Substitutions in a minibinder against the putative metallo-hydrolase YflN

Target sequence: MIRLAEDLELLRGFPPYAVNVYLMGGVLVDAGTRFATGRILRQLRGRKIEAHVLTHAHPDHQGASRAVCETFGVPLWCGEADADAAETEGLIMARMPPHWLSRTVGPRWTGPAHPVSRRLREGDDVGGFTVLETPGHTAGHISFWRERDRVLVLGDVVANLHIYLGVAMLREPERVFSLDPAENRRSARRIAALEPRLIAFGHGPPLRDPRRFARFVERFAD

Starting binder sequence: MYDLLLKLLKDDDPEVLAVALFTFFPLAEGKRENGDPEVTEEEFEELKKAFKKRFPGNRWINEYI

Predicted structure:
């Protein structure tokens, strides 16, 4: 694992930063695609895990959730508006924007559904972080904020990845994967106003430059 | 999976190509880590050649695949 901040570690990925999974104060944040199951379980061996949480119920963030929860005997948590999708077989895909591309590839990434035992809301505590509701990408998308050192675990409100080159580049999520892009931009503006010292993304390496994030958000035409 | 990825690589749409990469990398991980049966060894070797040809500047393909 790579230490990013106090009680925040990034699991090593394949390739690095393509689909990020974090250990946040004993809580596993996200679970990659179903293909990441072995890599995730192997890196958690010997670690104390108390719960597993999703930033959102998408195929590339939920893939190993059941395996993690069953292997470590820990509960699954997620944002209230995404919870039924996380716990109901087939519903993650049914809620994706209707696009032939996402509907073709999404089922191949998706892992099995698993019961959600906490439906998180704004202000809840998870792993020493405060839940922020950051909707738009999905209805129940959540981020995790620690004010004392201004650390943010963002999810997919903004990506920091140029997939063609494998390097850092701030990008909005692809429209084919976002339920409500305008709402997502409002969530991104809220995040920029917090001036986080560290942003940990769902995709891409961490960013320690709040001005770069703010300038990116300022370019939104809407 | 094999036929799907080859089809996606023929598209010129940047979104389709991004999805092809986001599909190929997890597939490669599954193959390497678990012997994932989504593609045969022969199919996987052909996919590697196709992706390398389509994205010759991609550092992840060059370093990890």
């Amino acid at each position: 694992m790579i230490r990013l901040a106090e009680d925040l570690e990034l699991l090593r990925g394949f390739p690095p930063y393509a689909v990020n999974v974090y250990l946040m104060g004993g809580v596993l944040v996200d679970a990659g695609t179903r293909f990441a199951t072995g890599r995730i379980l192997r890196q958690l061996r010997g670690r104390k895990i108390e719960a597993h949480v999703l930033t959102h119920a998408h195929p590339d963030h939920q893939g190993a959730s059941r395996a993690v929860c069953e292997t470590f005997g820990v509960p699954l948590w997620c944002g209230e508006a995404d919870a039924d999708a996380a716990e109901t077989e087939g519903l993650i895909m049914a809620r994706m924007p209707p696009h032939w591309l996402s509907r073709t590839v999404g089922p191949r990434w998706t892992g099995p559904a698993h019961p959600v035992s906490r439906r998180l809301r704004e202000g809840d505590d998870v792993g020493g972080f405060t839940v922020l509701e950051t909707p738009g990408h999905t209805a129940g998308h959540i981020s995790f904020w620690r004010e004392r050192d201004r650390v943010l675990v963002l999810g997919d409100v903004v990506a920091n990845l140029h997939i063609y080159l494998g390097v850092a580049m701030l990008r909005e999520p692809e429209r084919v994967f976002s339920l409500d892009p305008a709402e997502n931009r409002r969530s991104a503006r809220r995040i920029a106003a917090l001036e986080p010292r560290l942003i940990a993304f769902g995709h891409g390496p961490p960013l320690r430059d709040p001005r770069r994030f703010a300038r990116f958000v300022e370019r939104f035409a809407d | 999976m094999y036929d799907l990825l080859l089809k996606l690589l023929k598209d010129d749409d940047p979104e389709v190509l991004a999805v092809a990469l986001f599909t190929f990398f997890p597939l490669a991980e599954g193959k390497r880590e678990n012997g994932d049966p989504e593609v045969t060894e022969e199919e996987f070797e052909e996919l590697k050649k196709a992706f390398k040809k389509r994205f010759p500047g991609n550092r992840w393909i060059n370093e990890y695949i």

All structures and binding effects described here were predicted by computation, and none was measured in a laboratory.

The first candidate, Val19→Tyr/Glu29→Phe, was a poorer predicted binder than the starting design, which remained the current lead. In the binder's second helix, Val19 had rested against the target's Leu101, Val105 and Phe177, and tyrosine kept these neighbours while reaching Ser102. Loop residue 29 gained a backbone hydrogen bond to the target's Arg39 but gave up its salt bridge to it. Either the lost charge pair or the extra bulk at position 19 could have been responsible.

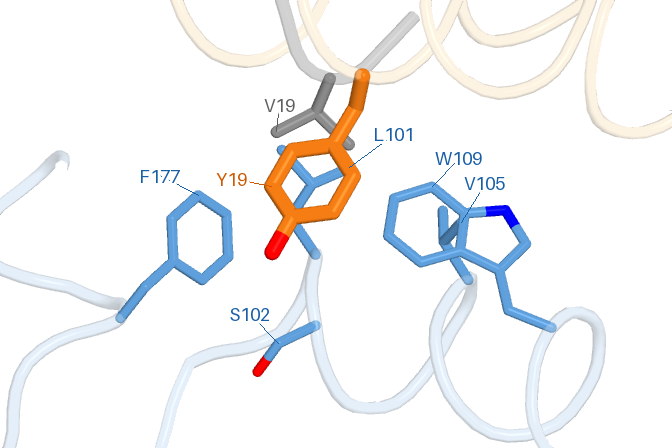
Val19→Tyr, with the old side chain in gray, the new one in orange, and the target's Leu101, Ser102, Val105, Trp109 and Phe177 in blue. Throughout, dashed lines are the polar contacts of just the one model drawn; the text counts only contacts that most of the models share.

Tyr64→Trp left predicted binding about the same and was not kept. Tyrosine, in the binder's C-terminal helix, had lain against the target's Phe14, Pro15 and Pro16. Tryptophan retained Phe14 and Pro16 but lost Pro15, so the larger ring apparently found nothing more to cover.

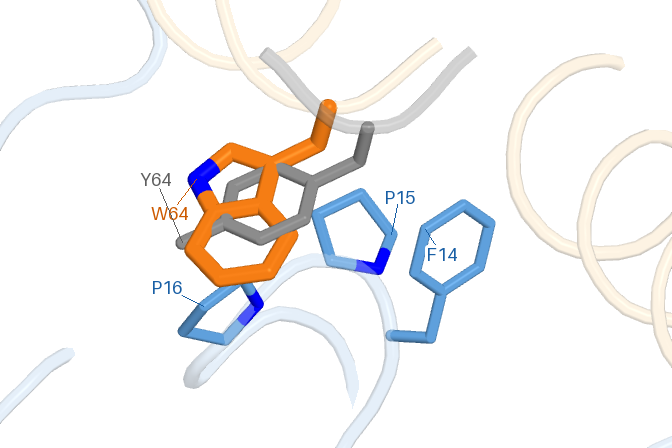
Tyr64→Trp beside the target's Phe14, Pro15 and Pro16.

Pro14→Glu/Ala18→Ser/Trp60→Phe was predicted to stabilize the complex and became the current lead. In the second helix, Pro14 had offered a backbone hydrogen bond to the target's Tyr164. Glutamate also bonded to that tyrosine, leaned against it and formed a salt bridge with the target's Arg171. Position 18 stayed at the fringe of the interface. In the C-terminal helix, Phe60 preserved tryptophan's contacts with the target's Pro15, Leu161, Ile163 and Gly166, losing Ala18. The new polar contacts and a smaller ring that still covered the hydrophobic patch may both have helped, but neither was tested alone.

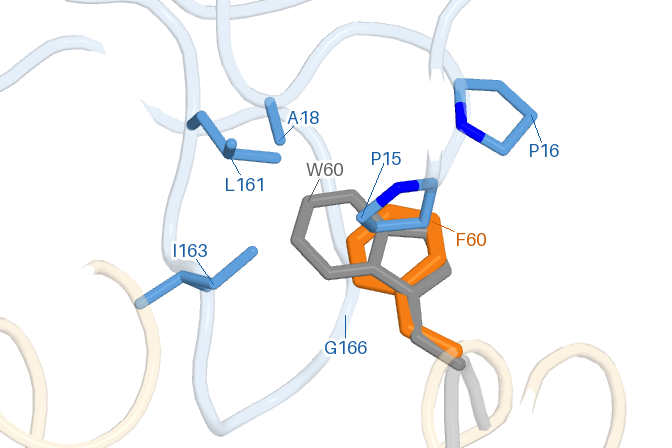
Trp60→Phe among the target's Pro15, Pro16, Ala18, Leu161, Ile163 and Gly166.

With Glu38→Gln/Asn58→His, predicted binding was essentially unchanged, and the current lead stayed. Both positions lie in binder loops. Glutamine gave up salt bridges to the target's Arg34 and Arg108, while histidine kept asparagine's hydrogen bond to the backbone of the target's Ile163 but not the one to Tyr164. These particular bonds therefore seemed dispensable.

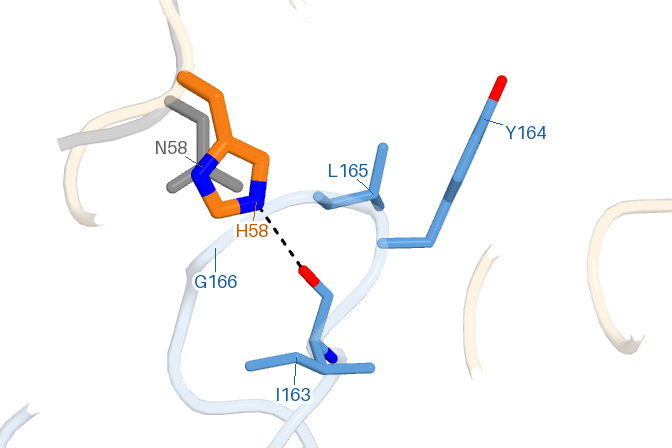
Asn58→His near the target's Ile163, Tyr164, Leu165 and Gly166.

Glu15→Ile/Glu29→Asp gave a better predicted binder, and both substitutions were carried forward. Glu15, in the second helix, had hydrogen-bonded to the backbone of the target's Arg175 and Val176, but it also sat against the like-charged Glu174. Isoleucine lost the bonds and kept the Glu174 contact without the charge. The shorter Asp29 still paired with the target's Arg39, and the binder's Thr23 gained a hydrogen bond to the target's Trp109. Relief of repulsion is a plausible reason, though the paired substitutions leave it unproven. The salt bridge from the binder's Glu14 to the target's Arg171 disappeared, suggesting it was not essential.

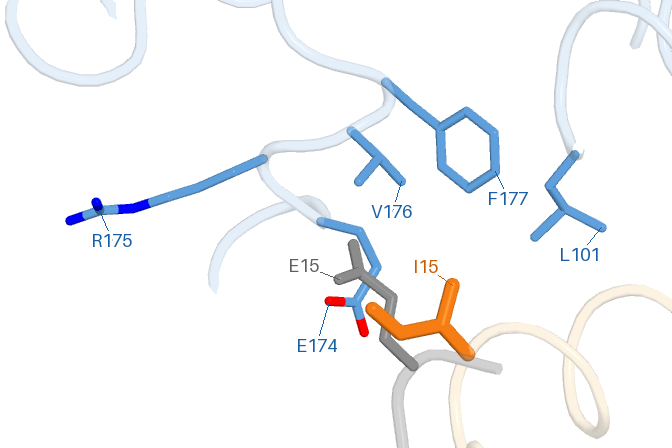
Glu15→Ile with the target's Leu101, Glu174, Arg175, Val176 and Phe177.

Leu4→Asn/Val19→Tyr/Asp29→Glu was predicted to destabilize the complex and was dropped. In the first helix, residue 4 kept the target's Thr104 but lost Arg108, while Glu29 maintained the salt bridge to the target's Arg39. Tyr19 hydrogen-bonded to the backbone of the target's Leu101 and Ser102, yet both it and the binder's Thr23 lost their interactions with the target's Trp109. Tyrosine here had now appeared in two poorer candidates, hinting that valine suits this hydrophobic site better, although it was never the only substitution.

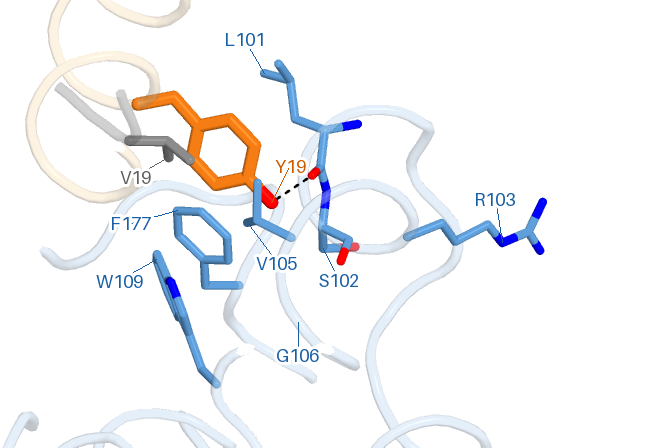
Val19→Tyr against the target's Leu101, Ser102, Val105, Trp109 and Phe177.

Leu4→Asp made no appreciable difference to predicted binding, so leucine stayed. Aspartate still touched the target's Thr104 and replaced leucine's nonpolar contact with Arg108 by a salt bridge. An arginine offers both a hydrocarbon stem and a charged tip, and the two ways of meeting it appeared about equal.

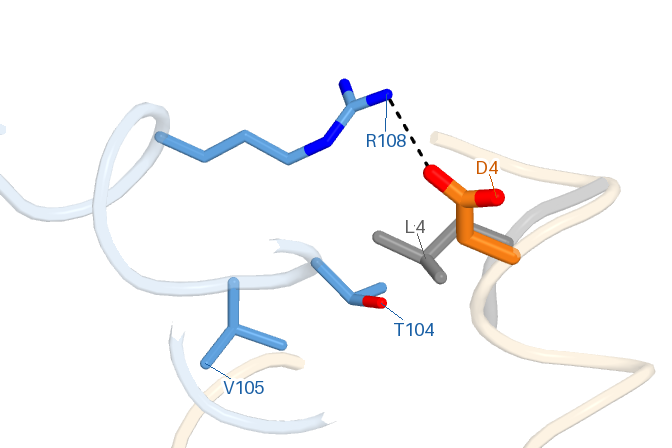
Leu4→Asp next to the target's Thr104, Val105 and Arg108.

Thr23→Gln/Phe55→Ile/Phe60→Gly produced a far poorer predicted binder and was rejected. Gln23 kept the hydrogen bond to the target's Trp109, though not threonine's close packing, and loop residue 55 still met the target's Tyr164. Glycine, having no side chain, left the target's Leu161 and Ile163 and only grazed Pro15 and Gly166. Uncovering that hydrophobic patch was probably the main cost, and glycine may also have loosened the helix.

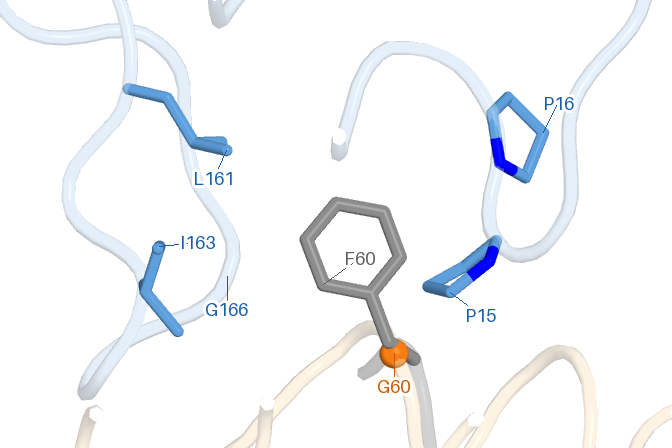
Phe60→Gly facing the target's Pro15, Pro16, Leu161, Ile163 and Gly166.

Leu21→Asp was predicted to destabilize the complex severely, and the current lead was retained. Leucine had projected from the second helix onto the target's Ile163. With aspartate, the binder could not be placed reliably, so its new contacts are unknown. A likely explanation is that a carboxylate pressed against a nonpolar surface loses its water without gaining a partner.

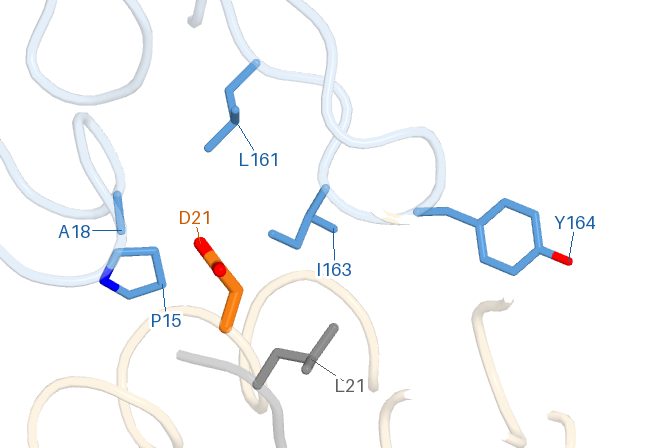
Leu21→Asp with the target's Pro15, Ala18, Leu161, Ile163 and Tyr164.

Phe22→Glu/Phe25→Ala/Phe60→Trp was a poorer predicted binder and was set aside. Phe22, in the middle of the second helix, had contacted the target's Ala18, Val19, Trp109, Leu161 and Ile163, of which glutamate kept only Trp109 and Ile163. A turn further on, Ala25 held the target's Pro15 but lost Phe14 and Ile163. Trp60 returned to much the same patch it had first occupied. The loss plausibly came from thinning the central hydrophobic contact and putting a charge into it.

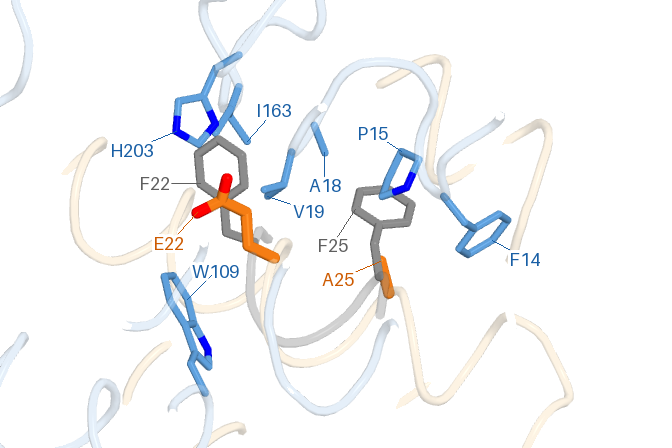
Phe22→Glu/Phe25→Ala amid the target's Phe14, Pro15, Ala18, Val19, Trp109, Ile163 and His203.

Phe55→Val/Asn58→Leu sharply destabilized the modelled complex and was not adopted. Valine still reached the target's Tyr164, but leucine, whose side chain cannot form hydrogen bonds, lost asparagine's hold on the backbone of Ile163 and Tyr164 and made no lasting contact. Since histidine had been tolerated while keeping the Ile163 bond, a polar anchor here may matter. The smaller residue at position 55 could also have contributed.

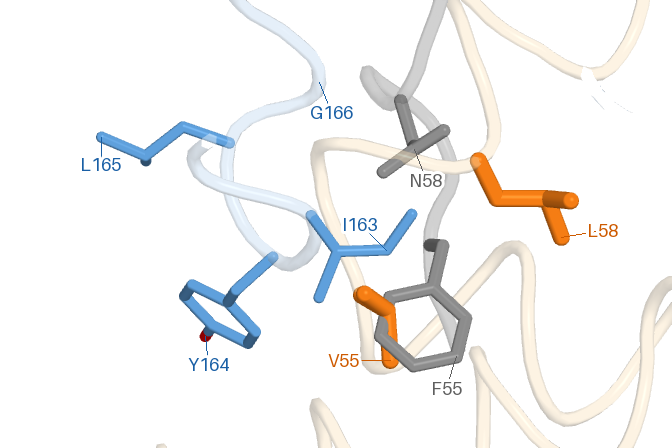
Phe55→Val/Asn58→Leu beside the target's Ile163, Tyr164, Leu165 and Gly166.

Ile15→Arg/Phe55→Ile/Phe60→Arg gave a poorer predicted binder, leaving the current lead in place. Arg15 touched the target's Glu174 and Val176 without forming a salt bridge, and Ile55 stayed on the target's Tyr164. Arg60 kept only the target's Gly166, abandoning Pro15, Leu161 and Ile163, and the binder's Asn58 lost its bond to Ile163. As with glycine, the result was consistent with a need for a hydrophobic side chain at position 60.

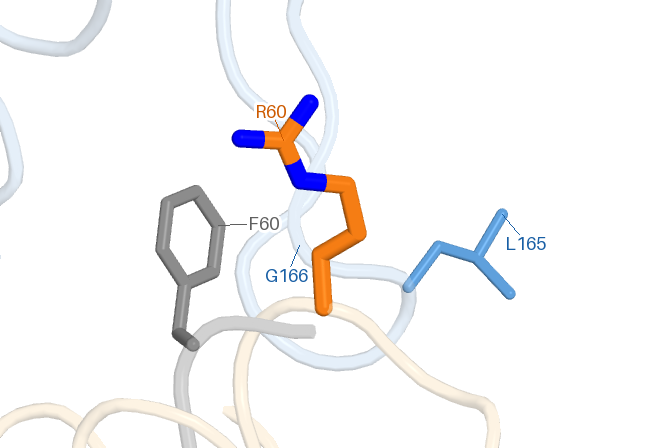
Phe60→Arg near the target's Leu165 and Gly166, with the old binder laid onto the new pose.

Met1→Lys made a much poorer predicted binder and was discarded. The N-terminal methionine had lain along the target's Arg108, whereas lysine moved to Phe35. The binder's Phe22 and Thr23 also lost packing against the target's Leu161 and Trp109, respectively. Repulsion between lysine and arginine may have played a part, but these modest contact changes do not explain so large an effect.

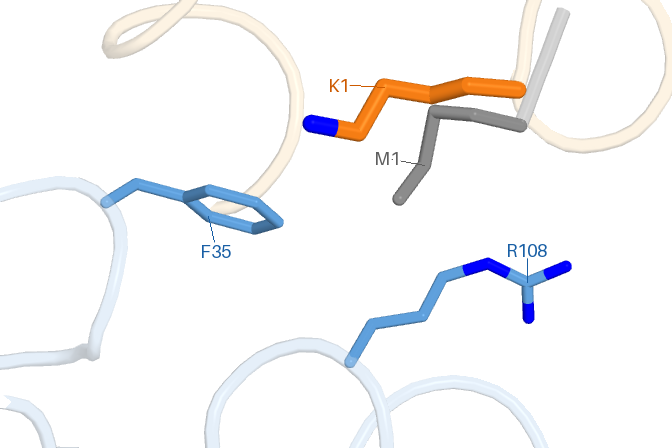
Met1→Lys with the target's Phe35 and Arg108.

Phe25→Leu was predicted to stabilize the complex and became the current lead. Leucine kept the target's Pro15 and Ile163 while releasing Phe14. Nearby, the binder's Phe22 traded the target's Leu161 for Thr33, Asp60 and His203. This lone substitution suggests that a somewhat smaller hydrophobic side chain let its neighbour settle more favorably. Unlike alanine, leucine remained long enough to reach the target's Ile163.

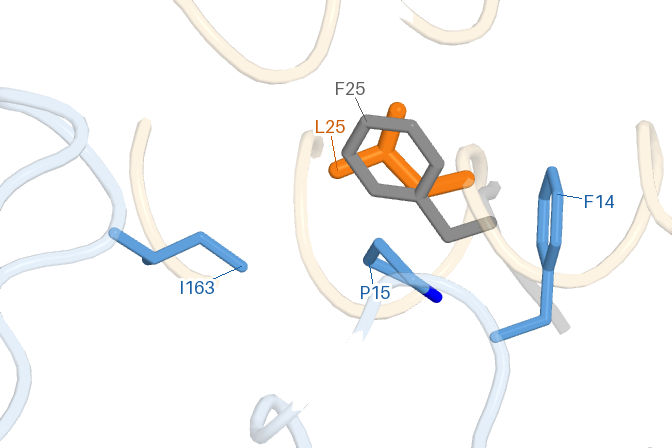
Phe25→Leu against the target's Phe14, Pro15 and Ile163.

Pro26→Ser/Asp36→Ser/Glu63→Lys was roughly neutral for predicted binding and was not kept. Serine in the second helix touched the target's Phe35 as proline had. Position 36, in a loop, and position 63, in the C-terminal helix, had no persistent target contact before or after, which probably explains why their charges mattered little.

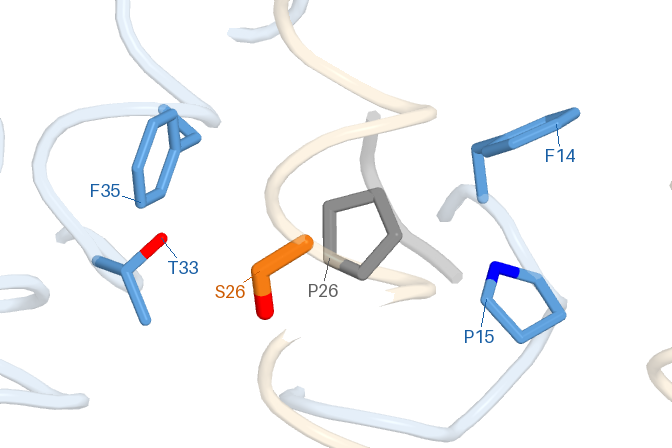
Pro26→Ser near the target's Phe14, Pro15, Thr33 and Phe35.

The best design overall carried Pro14→Glu/Glu15→Ile/Ala18→Ser/Phe25→Leu/Glu29→Asp/Trp60→Phe. It was a far better predicted binder than the starting design, and its interface was modelled with confidence.

Final binder sequence: MYDLLLKLLKDDDEIVLSVALFTFLPLADGKRENGDPEVTEEEFEELKKAFKKRFPGNRFINEYI

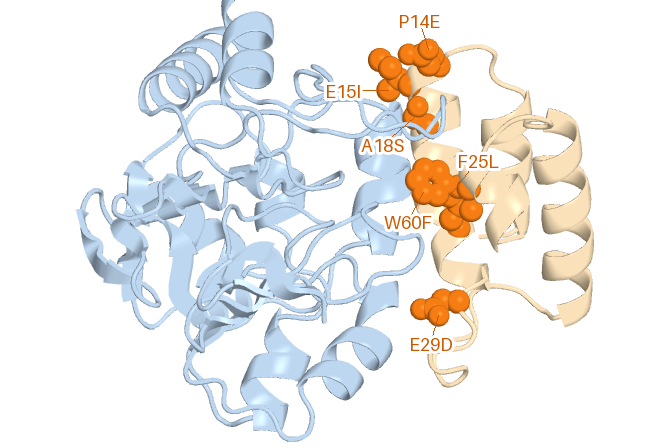
The final complex, with the target in pale blue, the binder in pale orange and the side chains that differ from the start as orange spheres.

Against YflN, the predictions favor a well-fitted hydrophobic centre. The binder's Leu21, Phe22, Leu25 and Phe60 gather around the target's Ile163 and the surface beside it, with leucine preferred over phenylalanine at 25. The binder's Val19 suits the target's Leu101, Val105, Trp109 and Phe177, while Tyr64 covers the target's Phe14 and adjacent prolines. Around this centre, the predictions support a hydrogen-bonding side chain at binder position 58 for the target's Ile163 backbone, an acid at 29 for Arg39, a polar residue at 14 near His162 and Tyr164, and an uncharged one at 15 beside Glu174. Phe55 is worth retaining against the target's Tyr164, since every candidate that shrank it fared worse, though always with other substitutions.

The clearest things to avoid are aspartate at binder position 21 and lysine at position 1. Evidence from combined substitutions also argues against a charge at 22 or 60, glycine at 60, tyrosine at 19 and leucine at 58. Binder positions 4, 26, 36, 38, 63 and 64 each tolerated a replacement with no predicted gain.